Designing a minibinder for a DUF6941 family protein

This site poses a mixed chemical problem. Its β-strands present backbone amides and carbonyls that need hydrogen-bond partners once water is displaced, while phenylalanine, leucine and methionine side chains lie among polar glutamines, with a helix and loops nearby. The target is a DUF6941 family protein from the Azotobacter group, and the binder has 63 residues.

Target sequence: MSRFAYSLFCDDVRHEINGKTSQIGIYQGSMYLATFPAHLPKLCIIISAVTPIENPFSELIFKAYMDVNLIFQFQLNKEQLDEAIASSPEAGDGTFRIVQTMGIVSPISFDQPCRIRLEVEADGETIECPGLRVIKAPEGMKIIG

Starting binder sequence: MRYITYNGRKFKVLSKEVERRDDVVIVEYYAEAKNEETGEIERYVFVFIFQKNGILIPIQKLN

Computed backbone of the complex, before any changes:
């Protein structure tokens, strides 16, 4: 089983008391905006890296770009990842370990249509992660809300 | 954990708050770094939510 990464883009995240999250305003691969420039009060970018439990991460770097411009970069080294494993509740019965970061970009502005690109680097290897297209809404599209 | 690297800079951890629940451990690392270009102190909380099969890390700017 190989390593992989996935993403979720949404307007807001609420943390529930039982350790779950509620994601509000999830984007399905594209964000449609009526006009540019456009401004949003917040965009939540959740990036997940997954590895088999027998092959733990030694280093993780999460990167988010607006086209070529860096939005944020979050890095965990081996010591920090090992400390996190030691801090976890008793080991579960799963076959995978997941490390997720949530970058909260508040506010975020889009001068023109663009692509938010995500990169995950695990132990020196780049893993592709789906991004978000930010595009002008077609004529006649209604934004429900 | 004494430092957290974010946006290419090392944020010094000033305090740590821990909350333990049935199947989740939540550790909040309050950290700061000086922005050398502006001279301002940037402050973040890095929240580590430890679960049975993974970690969720919300990152929130405090200022």
């Amino acid at each position: 089983m190989s390593r992989f990464a996935y993403s979720l883009f949404c307007d807001d995240v609420r943390h529930e008391i039982n350790g779950k999250t509620s994601q509000i305003g999830i984007y399905q691969g594209s964000m449609y905006l009526a006009t540019f420039p456009a401004h949003l009060p917040k965009l939540c970018i959740i990036i997940s890296a997954v590895t088999p439990i027998e092959n733990p991460f030694s280093e993780l770097i999460f990167k988010a770009y607006m086209d070529v411009n860096l939005i944020f970069q979050f890095q965990l080294n081996k010591e920090q990842l090992d400390e996190a494993i030691a801090s976890s509740p008793e080991a579960g019965d799963g076959t995978f370990r997941i490390v997720q970061t949530m970058g909260i970009v508040s506010p975020i502005s889009f001068d023109q249509p663009c692509r938010i690109r995500l990169e995950v680097e695990a132990d020196g290897e780049t893993i592709e992660c789906p991004g978000l297209r930010v595009i002008k809404a077609p004529e006649g599209m209604k934004i429900i809300g | 954990m004494r430092y957290i690297t974010y946006n290419g800079r090392k944020f010094k951890v000033l305090s740590k708050e821990v909350e333990r629940r049935d199947d989740v451990v939540i550790v909040e690392y309050y950290a700061e770094a000086k922005n050398e270009e502006t001279g301002e102190i940037e402050r973040y909380v890095f929240v580590f939510i430890f679960q049975k099969n993974g970690i969720l890390i919300p990152i929130q700017k405090l200022n």

Every structure and binding outcome here is a computed prediction, not a measurement.

At the start, the binder's first strand and the following loop pair with target Gln73 and Gln75, and its fifth strand pairs with target Ile98, Gln100 and Met102. All substitutions are in the binder. Each mutant is made from the best design so far, called the reference, and compared with it.

1. Problem: Does the I59N mutant bind less well than the reference? Solution: Yes, it is predicted to bind far less well. Binder Ile59, in the fifth strand, rests against target Phe74 and pairs its backbone with target Met102. With asparagine there, the binder cannot be placed reliably. A polar amide is probably a poor cover for the aromatic ring, and Ile59 stays.

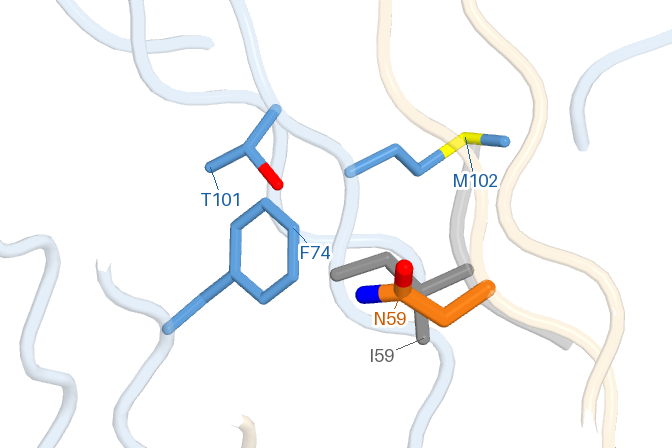
I59N, with the old side chain in gray, the new one in orange, and target Phe74, Thr101 and Met102 in blue. Throughout, dashed lines are the polar contacts of just the one model drawn; the description keeps to bonds found in a majority of the models.

2. Problem: What is the verdict on L56T? Solution: Favourable, as predicted binding improves. Binder Leu56, in the fifth strand, lies against target Gln100 and Met102. Threonine keeps both contacts and adds a hydrogen bond to that glutamine, while binder Gln60 reaches target Ile104. Its hydroxyl and strand-favouring β-branched shape may both suit this partly polar spot. This mutant becomes the reference.

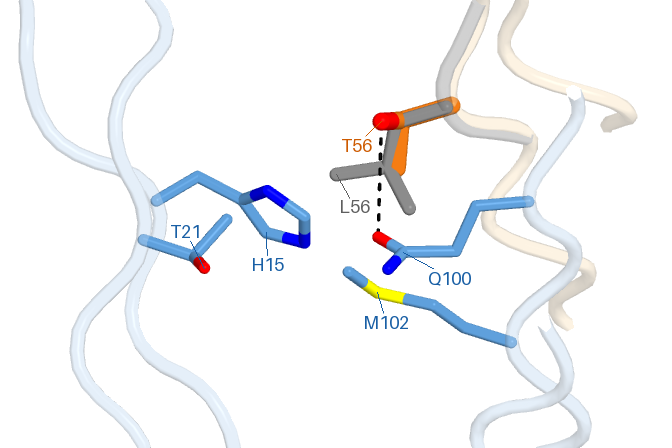
L56T beside target His15, Thr21, Gln100 and Met102.

3. Problem: What do N7A, P58S and I59L together do to binding? Solution: They greatly impair modelled binding. In the binder, Ala7 keeps the backbone pairing with target Gln73 but loses asparagine's additional hydrogen bond there and its contact with target Phe72. Ser58 hydrogen-bonds to target His15 where proline packed, and Leu59 loses both target Phe74 and the pairing with target Met102. A loosened fifth strand is plausible, but no single substitution can be blamed. None is kept.

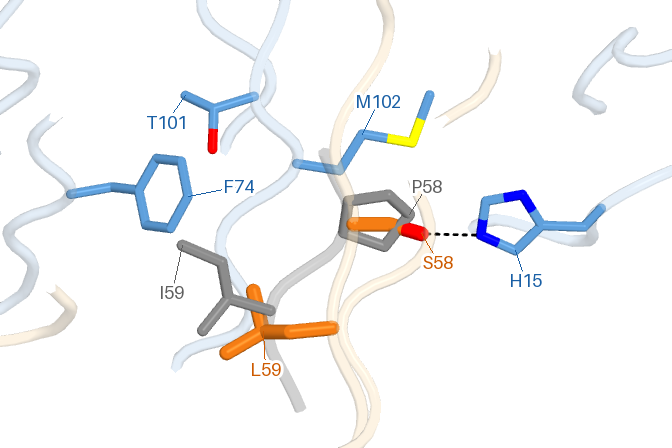
I59L and P58S near target His15, Phe74 and Met102.

4. Problem: Do T56L, P58I and I59V make a weaker binder? Solution: Yes, weaker by prediction. Restoring binder Leu56 removes the hydrogen bond to target Gln100 and, here, the contact with target Met102. Further along the strand, Ile58 and Val59 keep their predecessors' partners. Undoing the earlier gain may contribute, although the substitutions are not separated. The reference stands.

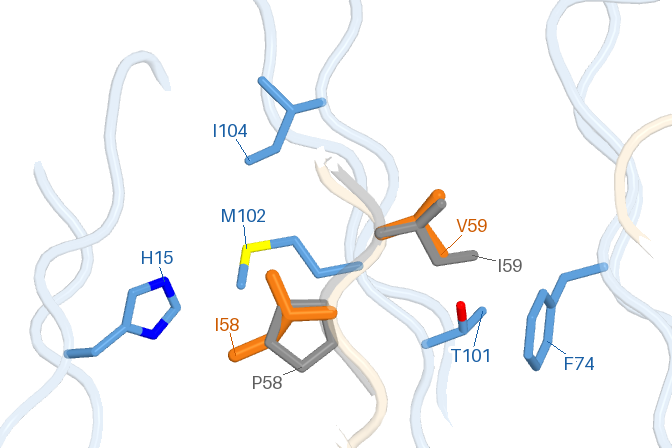
I59V and P58I near target His15, Phe74, Met102 and Ile104.

5. Problem: Should I55F go into affinity maturation? Solution: No, it seems to undermine predicted binding. Binder Ile55, in the fifth strand, touches Ala84 on the target helix and pairs with target Ile98 and Gln100. Phenylalanine preserves all this and adds target Val99, though binder Gln60 leaves target Ile104. These contacts do not clearly explain the decline; the ring may be an awkward fit.

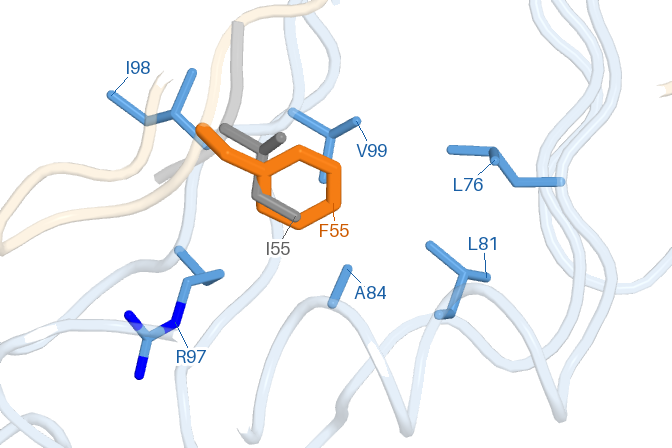
I55F among target Ala84, Ile98 and Val99.

6. Problem: Does the mutant with R21A, I49L and T56S bind less well than the reference? Solution: Yes, far less well in the prediction. Ala21, in the binder's second strand, loses arginine's hydrogen bond to the backbone of target Ile17. Leu49, in the fourth, settles against target Gly19, whereas isoleucine only grazes target His15. Binder Ser56 still bonds to target Gln100 but loses target Met102, perhaps for want of threonine's methyl. The share due to each is unknown, and all are dropped.

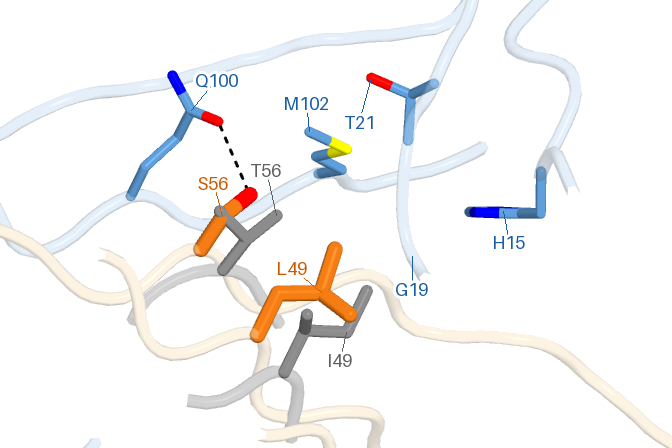
T56S and I49L with target His15, Gly19, Gln100 and Met102.

7. Problem: What is the verdict on N7Y? Solution: Unfavourable, with much weaker predicted binding. In the binder loop, tyrosine retains contact with target Phe72 and adds target Ile71, but its side-chain hydrogen bond goes to the backbone of Ile71 instead of Gln73. The binder's fifth strand also loses hydrogen bonds to target Gln100 and Thr101. Accommodating the large ring may shift the wider interface, and Asn7 stays.

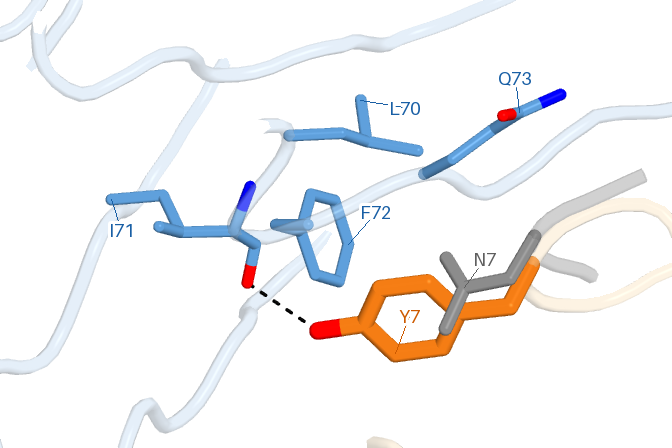
N7Y beside target Ile71, Phe72 and Gln73.

8. Problem: What does N53D do to binding? Solution: It impairs computed binding and is not kept. Both residues, in the loop before the binder's fifth strand, pair their backbones with target Ile98, and only the contact between binder Gln60 and target Ile104 disappears. That explains little, although the new negative charge may be unwelcome near target Asp93.

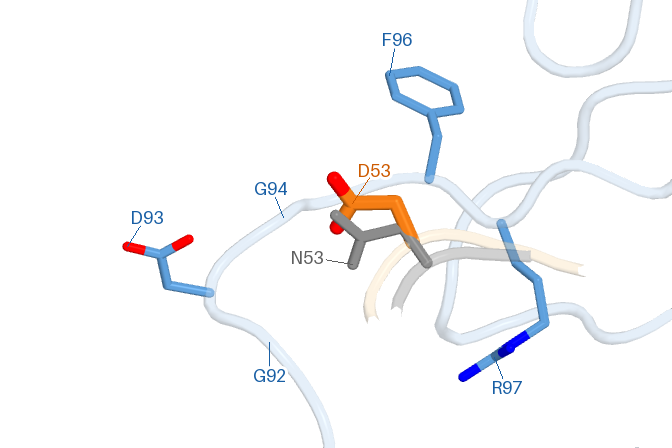
N53D near target Asp93, Gly94 and Arg97.

9. Problem: Do N7D, F48Y and P58N make a weaker binder? Solution: Yes, a much weaker one is predicted. Binder Asp7 keeps its hydrogen bonds to target Gln73 but leaves target Phe72. Binder Tyr48 touches target Leu76 as phenylalanine does, and binder Asn58 gains a hydrogen bond to target His15 while losing target Met102. Together they put polar groups beside hydrophobic surfaces, where shedding water may be costly. The reference is unchanged.

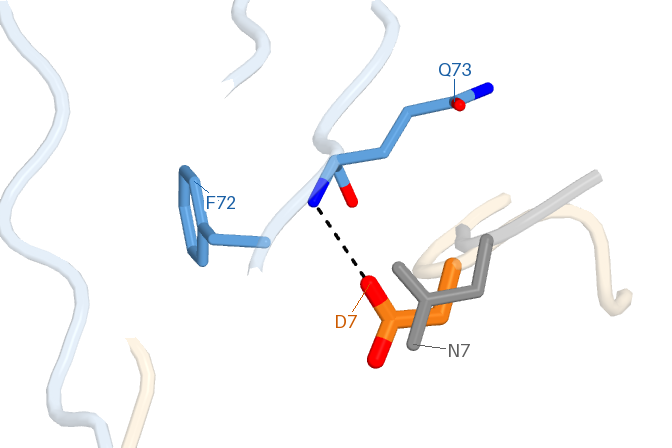
N7D beside target Phe72 and Gln73.

10. Problem: Should N53S go into affinity maturation? Solution: No, it seems to undermine predicted binding severely. Binder Ser53 keeps the backbone bond to target Ile98, and nothing changes elsewhere, so the contacts give no explanation. Since aspartate also fares worse, this loop may depend on asparagine's neutral amide or its backbone preferences.

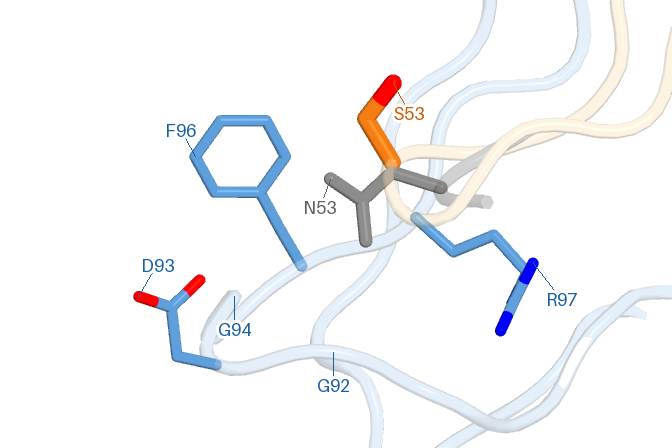
N53S near target Asp93, Gly94 and Phe96.

11. Problem: Does the Q51S mutant bind less well than the reference? Solution: Yes, less well as modelled. Gln51, in the binder's fourth strand, hydrogen-bonds to the backbone of target Gly19. Serine, probably too short to span that gap, only brushes target Pro89 and Arg97. Hydrogen bonds from the fifth strand to target Gln100 and Thr101 also vanish. Gln51 is retained.

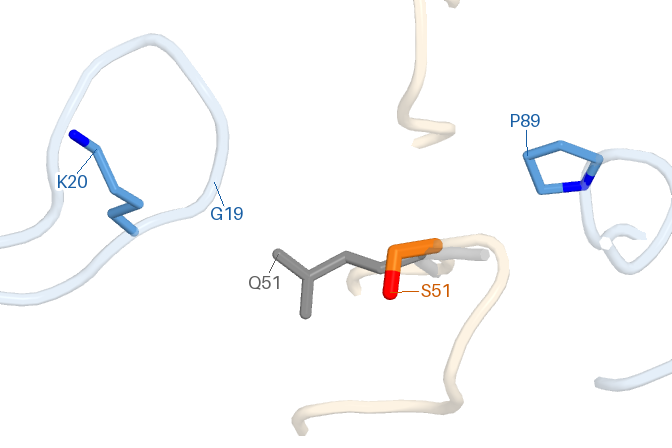
Q51S with target Gly19, Lys20 and Pro89.

12. Problem: What is the verdict on K52F? Solution: Unfavourable, with a large drop in predicted binding. Lys52, in a binder loop, forms a salt bridge with target Glu90 and a backbone hydrogen bond to target Arg97. Phenylalanine loses both, and new contacts by its neighbours do not compensate. This charged target loop probably suits a flexible cation better than an aromatic ring, and Lys52 stays.

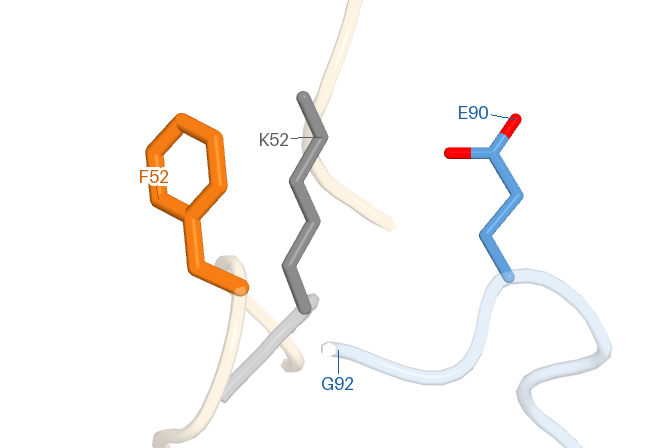
K52F near target Glu90 and Gly92.

13. Problem: What does I57P do to binding? Solution: It severely impairs predicted binding and is rejected. Binder Ile57 sits mid-strand, touching target Phe74 and hydrogen-bonding through its backbone to target Gln100, Thr101 and Met102. The mutant yields no trustworthy bound arrangement. Proline lacks an amide hydrogen and constrains the backbone, so it probably breaks the strand pairing.

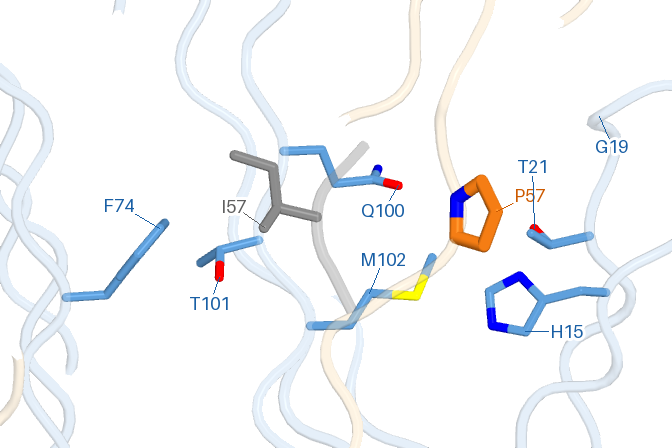
I57P laid onto the earlier design's pose, with target Phe74, Gln100, Thr101 and Met102.

14. Problem: Does F50L make a weaker binder? Solution: No, it is in fact predicted to be stronger. Phe50, in the binder's fourth strand, meets Ala84 and Ser87 of the target helix. Leucine keeps both and adds target Ser88, while binder Met1 and Tyr29 engage target Glu83. The smaller side chain may fit the helix better. Binder Thr56 loses its bond to target Gln100 and binder Gln60 leaves target Ile104, so neither contact appears essential. This mutant becomes the reference.

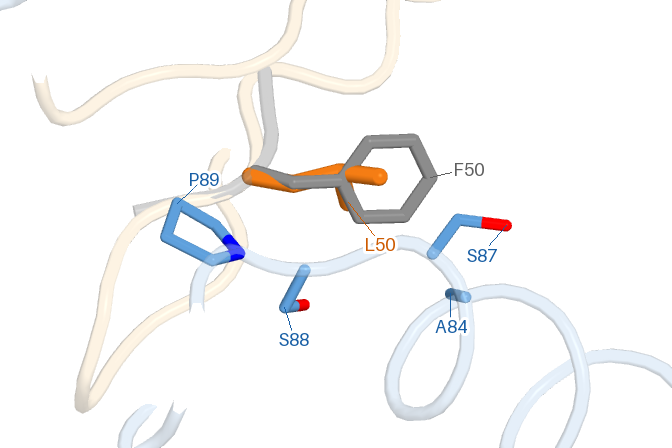
F50L against target Ala84, Ser87 and Ser88.

15. Problem: Should R21I, K52I and N53Y go into affinity maturation? Solution: No, together they seem to undermine modelled binding badly. Binder Ile21 loses arginine's hold on target Ile17. Binder Lys52 only skims the target loop in this reference, whereas Ile52 lodges against target Ala84, Ile85, Arg97 and Val99, and binder Tyr53 adds packing against target Ile98. The whole binder sits differently, however, so these contacts are not simple additions to the old interface, and the cause remains unresolved.

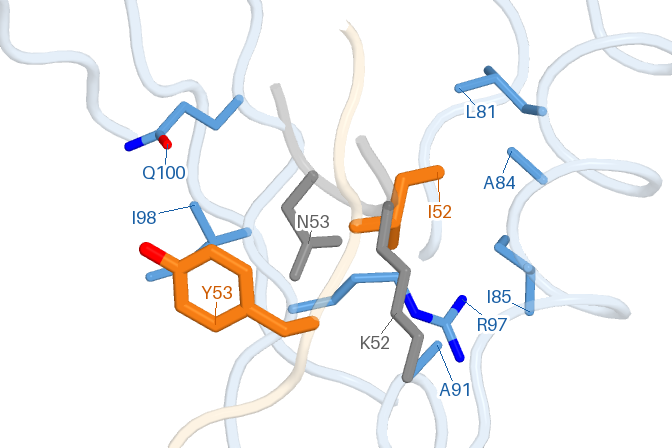
K52I and N53Y, with the old binder laid onto the new pose, near target Ala84, Ile85, Arg97 and Ile98.

16. Problem: Does the I57V mutant bind less well than the reference? Solution: No, it is expected to bind about as well. Binder Val57 preserves the contact with target Phe74 and the backbone bonds to target Gln100, Thr101 and Met102. Unlike proline, a smaller β-branched residue apparently supplies what this position needs. With no clear gain, Ile57 stays.

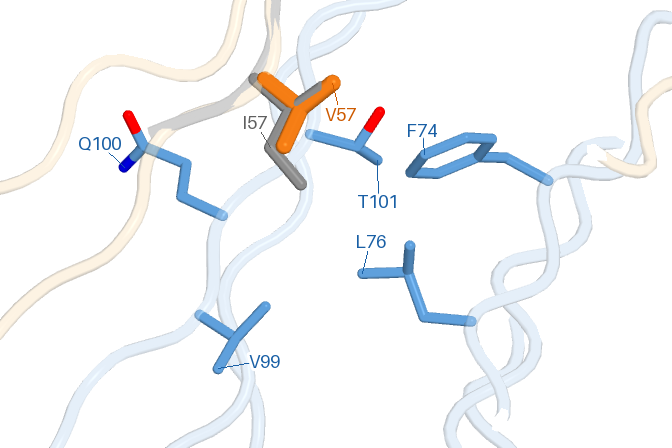
I57V beside target Phe74, Gln100 and Thr101.

17. Problem: What is the verdict on M1Y? Solution: Unfavourable, with weaker computed binding. Met1, at the binder's amino terminus, lies against target Gln80 and Glu83 and bonds to the latter through its backbone. Tyrosine finds no lasting contact, and binder Tyr29 also releases target Glu83, although binder Lys16 gains a salt bridge to it. Flexible methionine may follow the helix surface better, and it is retained.

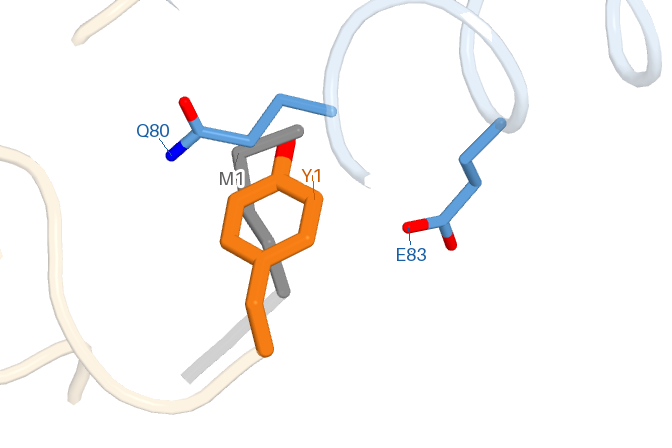
M1Y near target Gln80 and Glu83.

18. Problem: What do Y6F, N7G and R21K do to binding? Solution: They leave predicted binding about unchanged. Binder Phe6 loses target Gln73 but still covers target Phe72 and Phe74. Binder Gly7 keeps only the backbone pairing with target Gln73, and binder Lys21 gives up the bond to target Ile17. The original side chains thus seem replaceable in this combination, perhaps partly because glycine adapts easily to the loop. The reference stands.

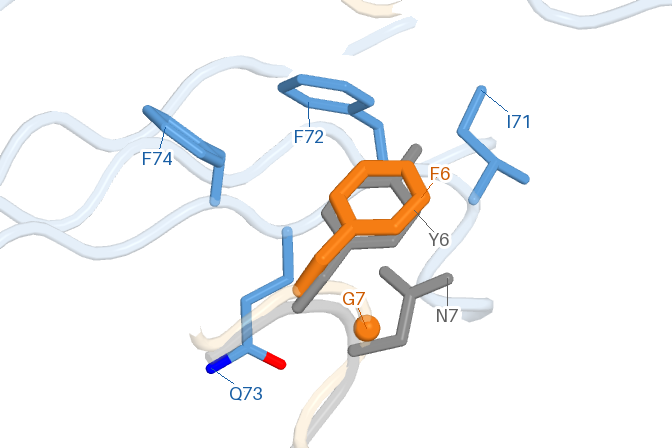
Y6F and N7G beside target Phe72, Gln73 and Phe74.

19. Problem: Do G8L, L50I and P58I make a weaker binder? Solution: No, the prediction is for a stronger one. In the binder loop, Leu8 reaches target Gln73, where glycine has no stable contact. Binder Ile50 keeps leucine's partners, and binder Ile58 adds target Ile104 to proline's contacts with target His15 and Met102. Binder Val24 and Ile49 also pick up target Gly19 and His15, respectively. Broader nonpolar packing may explain the gain, but no substitution earns sole credit, and P58I also appears in the less favourable mutant 4. All three are carried forward.

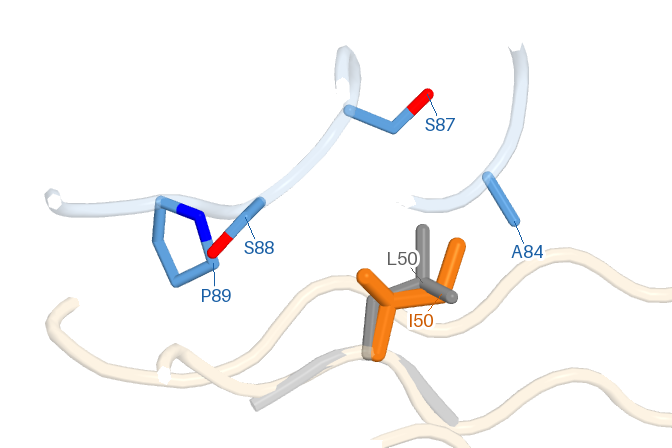
L50I against target Ala84, Ser87 and Ser88.

The best design overall is mutant 19, which differs from the start by G8L, F50I, L56T and P58I. It is predicted to bind far better than the starting binder, and its interface is modelled with confidence.

Final binder sequence: MRYITYNLRKFKVLSKEVERRDDVVIVEYYAEAKNEETGEIERYVFVFIIQKNGITIIIQKLN

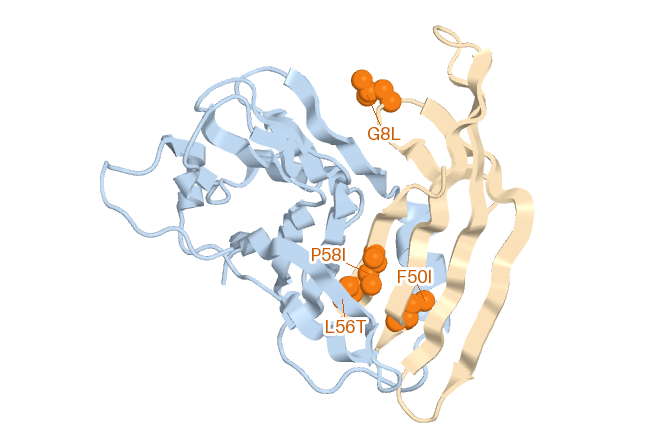
The final complex, with the target in pale blue, the binder in pale orange and the side chains that differ from the start as orange spheres.

What does this target want from a binder? The predictions favour backbone pairing through the binder's first and fifth strands, with binder Ile4, Tyr6, Phe46, Ile57 and Ile59 forming a hydrophobic cluster around target Phe74. Along the fifth strand they favour β-branched side chains: isoleucine at 55 and 59, threonine at 56, and isoleucine or valine at 57. Against the target helix, they prefer methionine to tyrosine at binder position 1 and an aliphatic residue to phenylalanine at 50. Binder Leu8, Ile50 and Ile58 are supported only as a set.

Toward the target's loops, the predictions favour polar binder residues: Gln51, Lys52 and Asn53. In the final model, the lysine forms a salt bridge with target Asp93, and the asparagine hydrogen-bonds to target Asp93 and Gly94. In the binder, the predictions argue against proline at 57, asparagine at 59, serine at 51, serine or aspartate at 53, and the aromatic rings tried at 7, 52 and 55, even where a ring brings new contacts.